Variants of a minibinder against thymidine kinase

The target was thymidine kinase from Betaproteobacteria, with the sequence MAKLFWRYGAMAAGKTLALLGVAHNYERLGRAVLIYTAQLDDRYGEGVVGTRLGLQRPARTFTPQTRFEAADIPEGTACVLFDEAQFLTTPQVRELHRIAVLHGVPVICYGLRTDFQGNGFEGAAALGLLADQIEELKTVCGCGRKASFNVRMDAEGRRVREGEQVSIGGDAQYHAACPYSFYTEQCKP

The starting binder had the sequence GPSDRELFRNLLVNVIAQMKKDGDTEHEALFKQLLADFDKFFADNAGSKDSDLKLFQKFNQQNYGAAVEFLGAAQKWAVDQGDIEFIRFFN

The predicted pose of the binder on its target:
Amino acid sequence: MAKLFWRYGAMAAGKTLALLGVAHNYERLGRAVLIYTAQLDDRYGEGVVGTRLGLQRPARTFTPQTRFEAADIPEGTACVLFDEAQFLTTPQVRELHRIAVLHGVPVICYGLRTDFQGNGFEGAAALGLLADQIEELKTVCGCGRKASFNVRMDAEGRRVREGEQVSIGGDAQYHAACPYSFYTEQCKP
Amino acid sequence: GPSDRELFRNLLVNVIAQMKKDGDTEHEALFKQLLADFDKFFADNAGSKDSDLKLFQKFNQQNYGAAVEFLGAAQKWAVDQGDIEFIRFFN
Repeated sequence: MAKLFWRYGAMAAGKTLALLGVAHNYERLGRAVLIYTAQLDDRYGEGVVGTRLGLQRPARTFTPQTRFEAADIPEGTACVLFDEAQFLTTPQVRELHRIAVLHGVPVICYGLRTDFQGNGFEGAAALGLLADQIEELKTVCGCGRKASFNVRMDAEGRRVREGEQVSIGGDAQYHAACPYSFYTEQCKP
Repeated sequence: GPSDRELFRNLLVNVIAQMKKDGDTEHEALFKQLLADFDKFFADNAGSKDSDLKLFQKFNQQNYGAAVEFLGAAQKWAVDQGDIEFIRFFN
């Protein structure tokens, strides 16, 4: 039976790049993939998954209202990939798990576990409970320790500790941070 | 500090050395070819008005498959070395 995978990491853990790598590996062998990203993430255009380094490709978009059914998966699809999977709802994660288990197509979800305040995302929590395999993509803090959190900075480089969970676009910048730096500012870059 | 072009080229050299050390001959060969293509691309574009970042983006688009494999390996290498400057380069 195919599996639901959850691959989470802080900012700068290379999540989107890993997704593109998996897609490339399937396609190099002549096997088709299906890619989704959150509609609210339009940094590279609507329905585009990409990096600042110029690697981009088209993707389907999802919203909290999107339904995922086996009939939506084109015949011959070898893998379904999700970027920004933290924005999935709990029912959507269950739909994806049914597709993997009952339709036999692996579903690999990439995303953030927590926001800049350390609060969970609904999709990340559901994936943490339901995924058949879970992997953390590693990155490092400015101090050299493992970074597992995100911190938000304003345009002046000052730490932002309060605000909306989602800030697509604008002047906000994010750093990966170790737990110590997350609760303090002593491991700043 | 180093330009984006210099950072990328240094990553290529370092990752090639790591592939050789690991005995990964397939990726060593692939990335050596990518380095040769990189040097030729930037030589051919020496008179360009585009920034190094834009030229680097064009290079990666033209060499998509090798670039995807390389940048994945480079991300892992940078994390393993704890090199914050290289890690930030990917973001």

All the complexes were modeled, and the binding outcomes are predictions drawn from those models rather than measurements.

The first trial combined Tyr64Ile and Ile84Glu, which were predicted to hinder binding. On the binder's fourth helix, Ile64 still met target Leu55. On the fifth, Glu84 kept target Gly142 but gave up the neighboring Val140 and Cys141. A carboxylate probably suited that nonpolar patch poorly, although either mutation could have caused the decline. The starting design remained the incumbent.

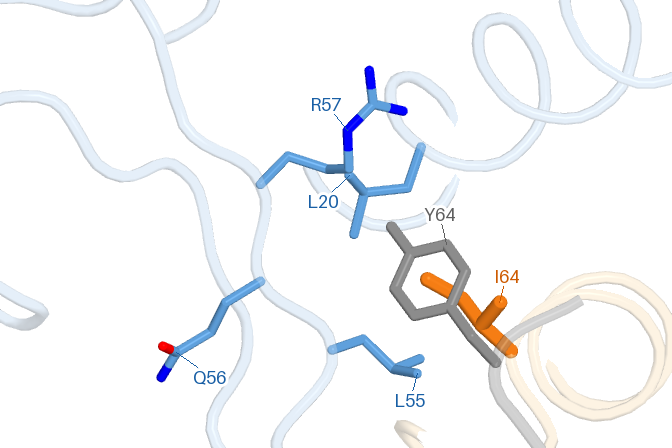
Tyr64Ile near target Leu20, Leu55 and Arg57, with the old side chain in gray, the new one in orange and target residues in blue. Here and below, any dashes link polar atoms that lie close in one sampled model; the text counts only contacts that most of the models share.

The Asp4Arg and Leu71Lys pair seemed to hurt badly in the predictions. Asp4, on the binder's first helix, had only grazed target Arg52, whereas Leu71, on the fourth, had nestled among target Leu17, Leu53 and Leu55. The variant could not be placed reliably on the target, so there were no new contacts to read. Burying a charge among leucines was a plausible cost, as was setting arginine near arginine.

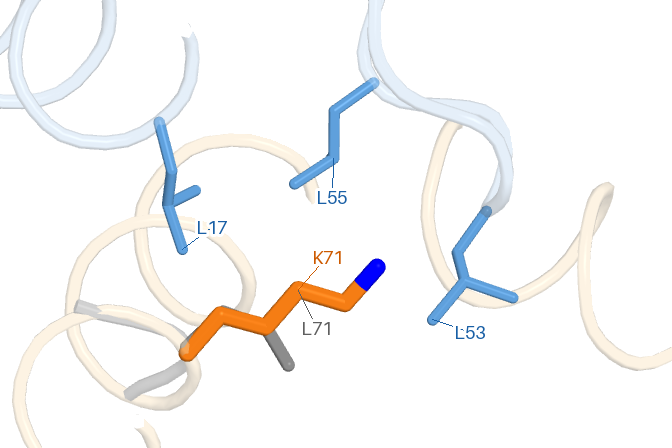
Leu71Lys with target Leu17, Leu53 and Leu55.

Once Phe89Glu was introduced, the modeled interaction persisted at about the same strength. This fifth-helix residue lost its ring contact with target Leu53 but kept its backbone hydrogen bond to target Arg52, which needs no particular side chain. Binder Asn60 and Gln61 gained packing against target Leu55 and Gly54, respectively, perhaps compensating. The mutation was not kept.

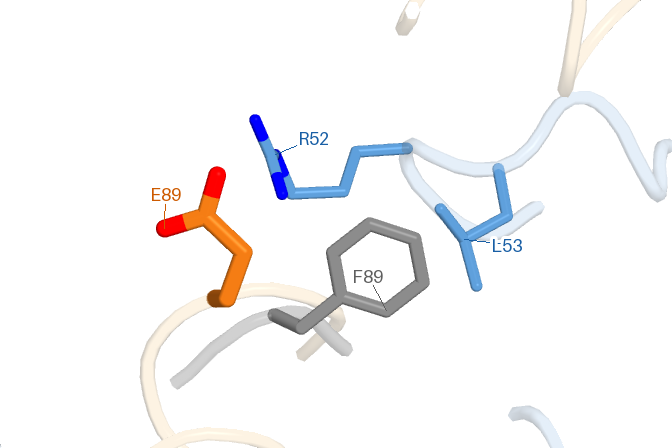
Phe89Glu beside target Arg52 and Leu53.

With Ala67Leu and Leu71Phe in place, the binder was predicted to underperform the incumbent. Phe71 reached the same target leucines as before, and Leu67 leaned on target Leu55, which alanine had scarcely reached. Along the same helix, however, Val68 lost target Leu55, Gln75 its hydrogen bond to target Ala12, and Val79 its contact with target Thr139. The added bulk may have disturbed how the helix sat.

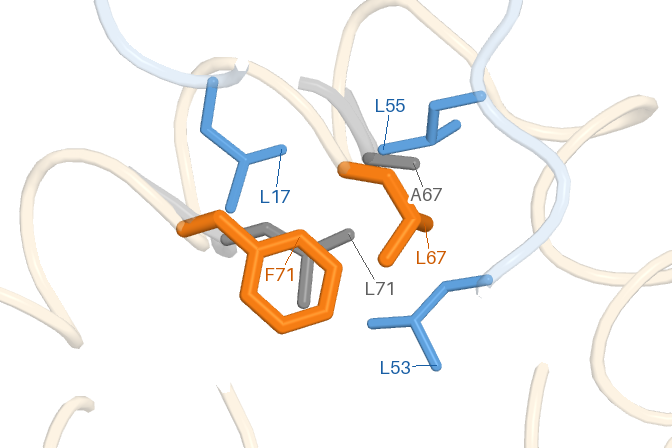
Leu71Phe and Ala67Leu with target Leu17, Leu53 and Leu55.

For the Leu71Met variant, expected binding was on par with the incumbent's. Methionine, flexible and close to leucine in size, covered target Leu17, Leu53 and Leu55 just as leucine had. Additional contacts nearby, including binder Phe90 against target Leu17, brought no clear benefit, and Leu71 stayed.

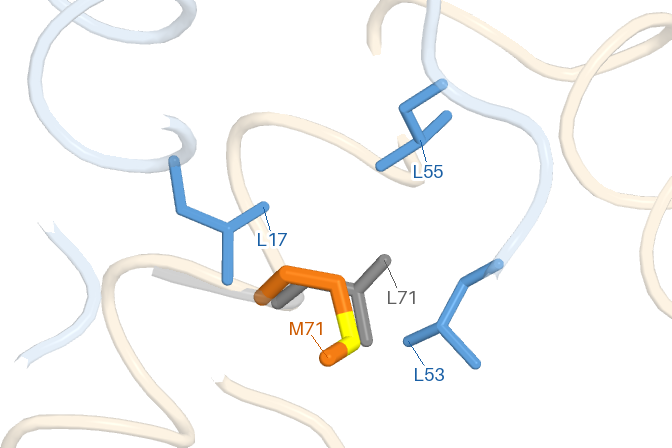
Leu71Met among target Leu17, Leu53 and Leu55.

Computationally, the binder carrying Asn60Trp and Tyr64His bound far less favorably than the incumbent. On the third helix, Trp60 preserved the hydrogen bond to the backbone of target Leu53 and spread across that residue and the adjoining Gly54 and Leu55, while His64 still touched target Leu55. But binder Gln57 and Gln61 lost their hydrogen bonds to the target backbone at Arg52 and Gly54. The large indole may have crowded these neighbors, though a share for His64 could not be excluded.

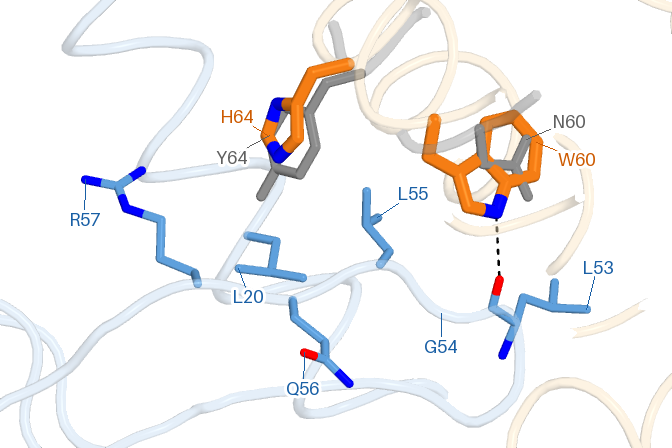
Asn60Trp and Tyr64His with target Leu20 and the stretch from Leu53 to Arg57.

For this binder, Leu71Gln was predicted to help binding. Glutamine stayed against target Leu17 and Leu55, let go of target Leu53 and made no new hydrogen bond to the target. Its methylenes can lie against leucines, but the contacts did not explain the gain. This variant became the incumbent.

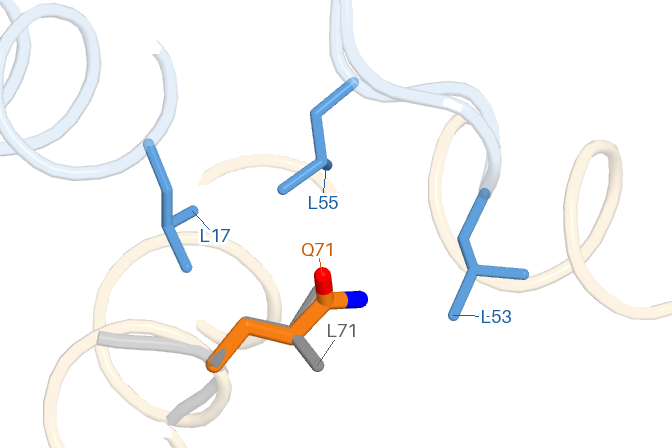
Leu71Gln alongside target Leu17, Leu53 and Leu55.

The next trial, Asn60Met with Glu69Leu, appeared to hurt predicted binding severely. Met60 exchanged the hydrogen bond to the target backbone for nonpolar contact with target Leu53 and Leu55. On the fourth helix, Leu69 still rested on target His24, but glutamate's hydrogen bond to that histidine and its salt bridge with target Arg28 were gone. Hydrophobic contact was apparently a poor substitute for polar pairing at one or both sites.

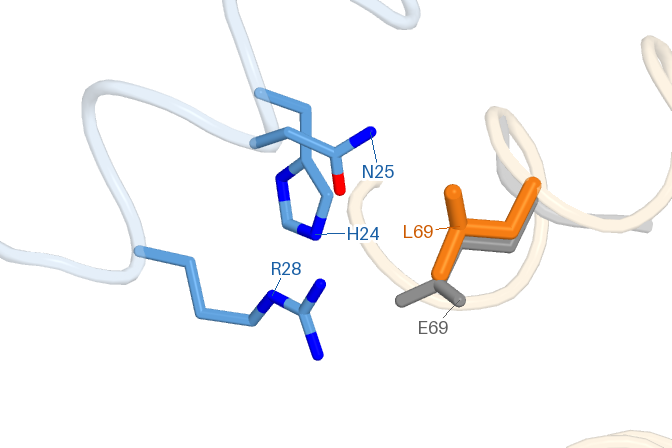
Glu69Leu near target His24, Asn25 and Arg28.

Once Gly65Tyr and Phe89Asp were introduced, the computed interaction weakened sharply. Tyr65, early in the fourth helix, settled against target His24, which glycine had hardly touched, and binder Val68 lost its own contact there. Asp89 kept neither the packing with target Leu53 nor the backbone hydrogen bond to target Arg52. Glutamate had retained that bond and been tolerated, so its loss may have mattered, as may the tyrosine's intrusion.

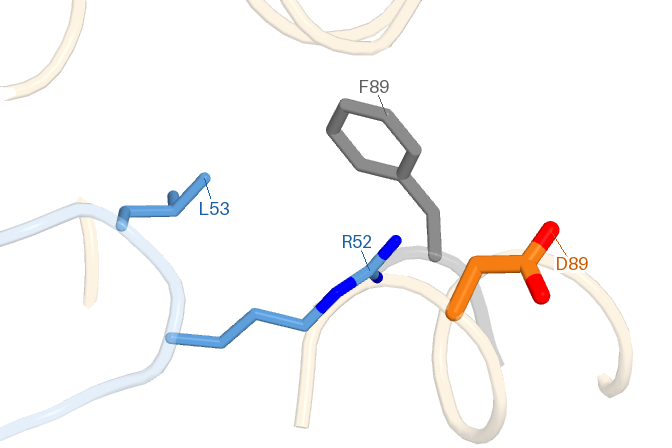
Phe89Asp with target Arg52 and Leu53.

With Gln71Val and Gln75Ser in place, the binder fell far short of the incumbent in the predictions. Val71 touched target Leu17 and Leu53 but no longer the target's Leu55. A helical turn along, Gln75 had hydrogen-bonded to the backbone of target Ala12 and lain against target Gly14. Serine made no lasting contact, presumably being too short to reach that loop. The two effects could not be separated.

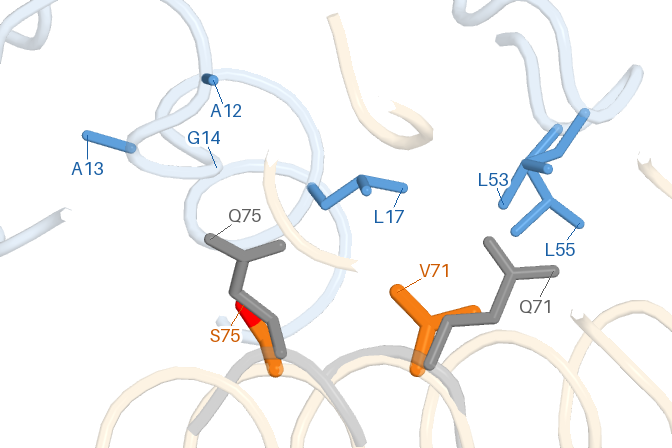
Gln71Val and Gln75Ser with target Ala12, Gly14, Leu17, Leu53 and Leu55.

For the Ile84Val variant, binding was expected to be much like the incumbent's. The contact shifted from target Val140 to Gly142 in the same loop, suggesting that a smaller nonpolar side chain could still find purchase there. Ile84 was retained.

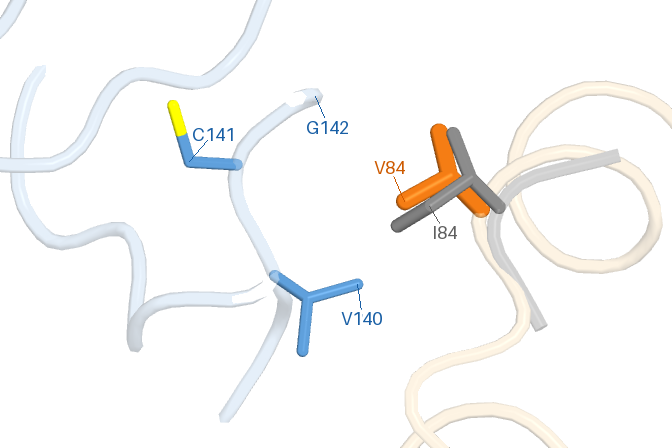
Ile84Val beside target Val140, Cys141 and Gly142.

In the calculations, the binder carrying Asn60Phe and Ile84Thr bound much less favorably than the incumbent. Phe60 lay against target Leu53, but its ring could not hydrogen-bond to the backbone as the amide had. The smaller, more polar Thr84 merely skimmed target Val140 and its neighbors. Both mutations removed an interaction, so neither could be blamed alone.

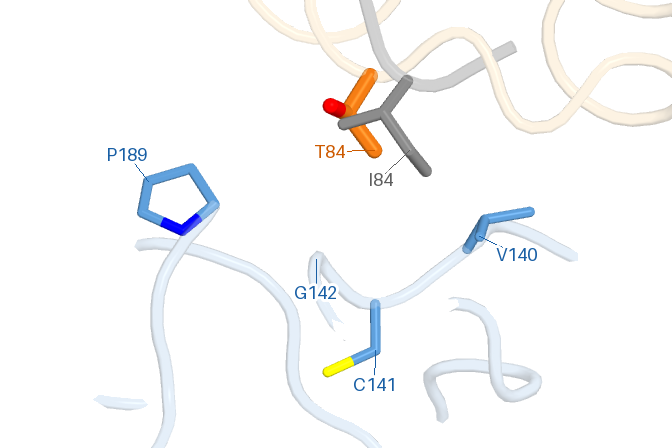
Ile84Thr with target Val140, Cys141, Gly142 and Pro189.

For this binder, Phe56Val with Ile87Arg was predicted to be binding-neutral. Position 56, on the third helix, remained marginal to target Leu53. On the fifth, where Ile87 had only brushed the surface, the longer arginine reached target Ala12 and Pro189 and hydrogen-bonded to the backbone of target Val140. Losses may have offset this, since binder Ile84 left target Val140 and binder Phe90 left target Leu53. The incumbent stood.

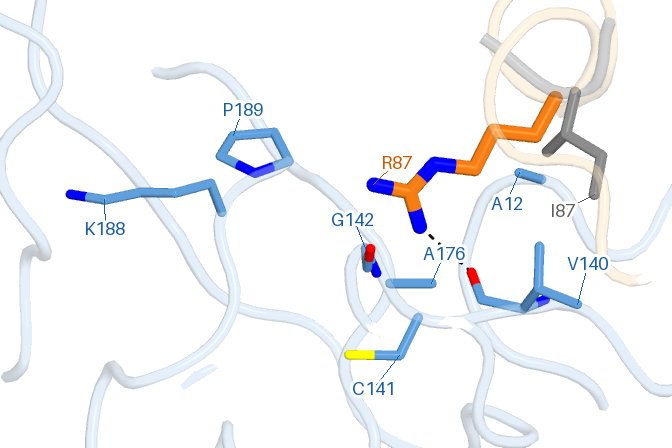
Ile87Arg near target Ala12, Val140 and Pro189.

The Phe90Tyr mutation seemed to hurt modeled binding. At the end of the fifth helix, either ring sat against target Leu53, so the contacts offered no explanation. One possibility was the cost of stripping water from a hydroxyl that found no partner on the target.

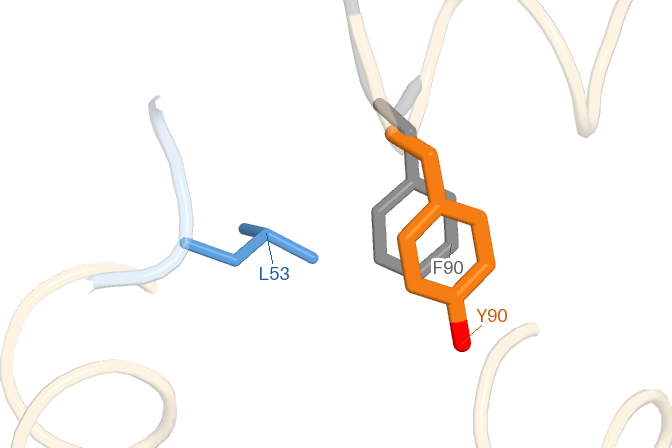
Phe90Tyr beside target Leu53.

Once Asn60Ser and Gln71Met were introduced, the predicted interaction weakened. Ser60 kept the hydrogen bond to the backbone of target Leu53, and Met71 added contact with that leucine, while binder Phe90 lost it and binder Tyr64 left target Arg57. Methionine had earlier only matched leucine, which glutamine had beaten, so position 71 might account for the decline without serine being harmful.

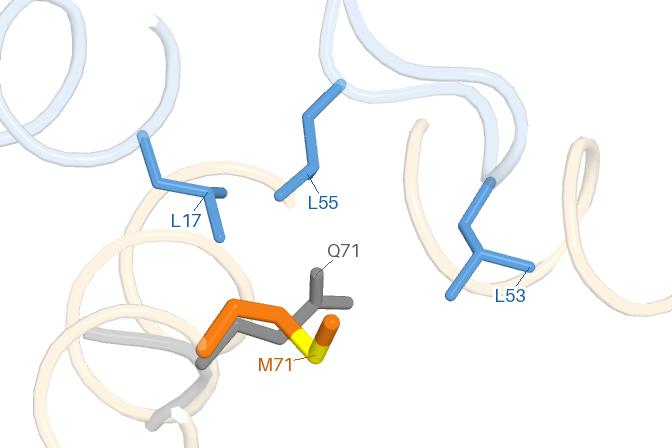
Gln71Met with target Leu17, Leu53 and Leu55.

With Ala67Val in place, the binder was computed to underperform the incumbent by a wide margin. Valine made fuller contact with target Leu55, but binder Gln61 lost its hydrogen bond to target Gly54, and binder Gln57 and Val79 lost packing with target Leu53 and Lys138, respectively. As in the trial that included Leu67, a larger side chain came with losses elsewhere, suggesting that alanine left the helices room to seat.

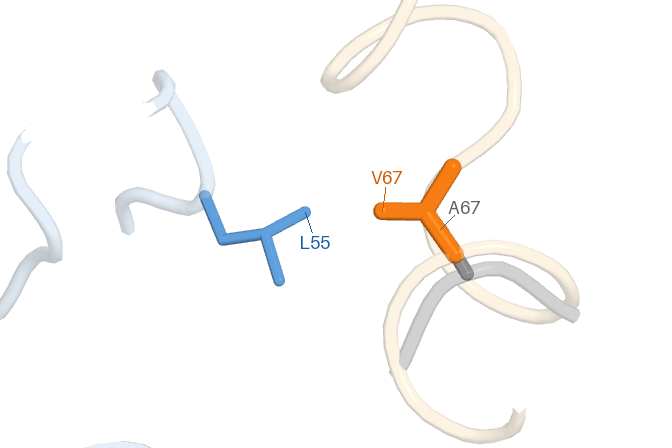
Ala67Val next to target Leu55.

For the variant with Gly72Val and Ile84Met, binding was expected to be stronger than the incumbent's. On the fourth helix, Val72 put a nonpolar side chain against target Leu17, which glycine had scarcely met. Met84 extended the contact from target Val140 to the adjoining Cys141 and Gly142. Both added packing without costing contacts elsewhere, and either could have supplied the gain. Both were carried into the new incumbent.

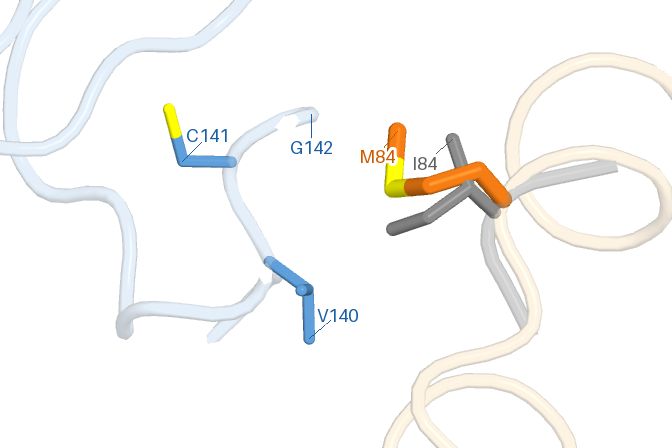
Ile84Met alongside target Val140, Cys141 and Gly142.

Computationally, the binder carrying Gln71Leu and Phe90Leu bound more favorably than the incumbent, and replaced it. Leu71 touched target Leu17 and Leu55, as glutamine had. Leu90 largely withdrew from target Leu53, while binder Phe56 closed onto that residue. Since glutamine had earlier beaten leucine at 71, either the smaller residue at 90 supplied the benefit or the preference at 71 depended on its neighbors; the contacts did not settle which.

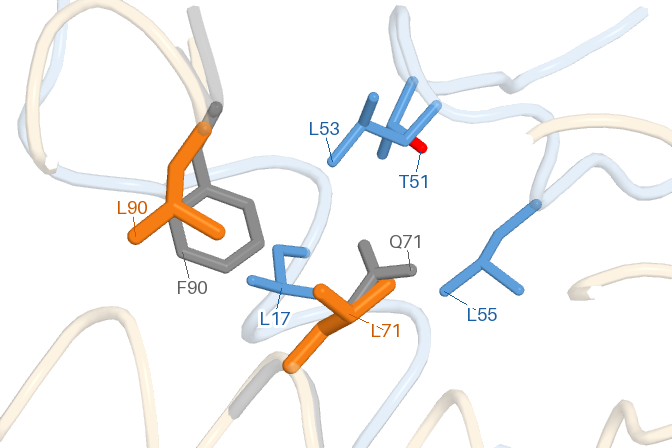
Gln71Leu and Phe90Leu with target Leu17, Thr51, Leu53 and Leu55.

That variant was the best overall, differing from the start by Gly72Val, Ile84Met and Phe90Leu. It was predicted to bind far better than the start, through a confidently modeled interface. Its sequence was GPSDRELFRNLLVNVIAQMKKDGDTEHEALFKQLLADFDKFFADNAGSKDSDLKLFQKFNQQNYGAAVEFLVAAQKWAVDQGDMEFIRFLN

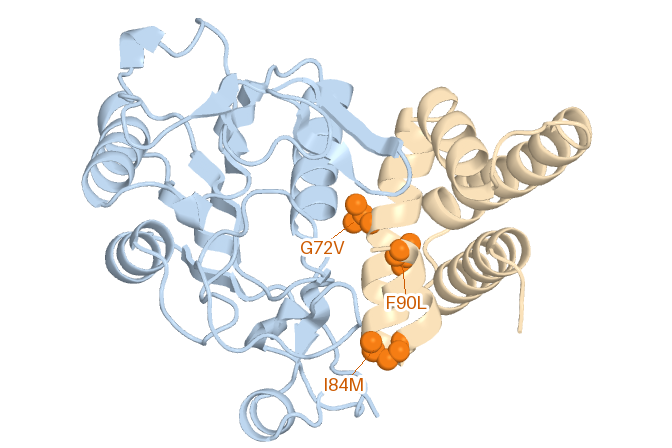
The whole final complex, with the target in pale blue, the binder in pale orange and side chains that differ from the start as orange spheres.

The predictions favored a binder that covered target Leu17, Leu53 and Leu55 with uncharged side chains and surrounded them with polar anchors. Binder Phe56, Tyr64, Val68, Leu71 and Val72 supplied much of the cover, with glutamine also serving at 71. The binder's amides at 57, 60 and 61 bonded to the target backbone from Arg52 to Gly54, Gln75 reached target Ala12, and Glu69 paired with target His24 and Arg28. Nonpolar residues at binder 79, 84 and 87 lined the target loop from Lys138 to Gly142. Binder position 89 could spare its ring when its backbone hydrogen bond survived, and leucine served at 90. The clearest things to avoid were valine in place of Ala67 and tyrosine at 90. Paired mutations also argued, less directly, against lysine or phenylalanine at 71, large hydrophobic residues at 60, polar residues at 84, and giving up the hydrogen bonds at 69 and 75.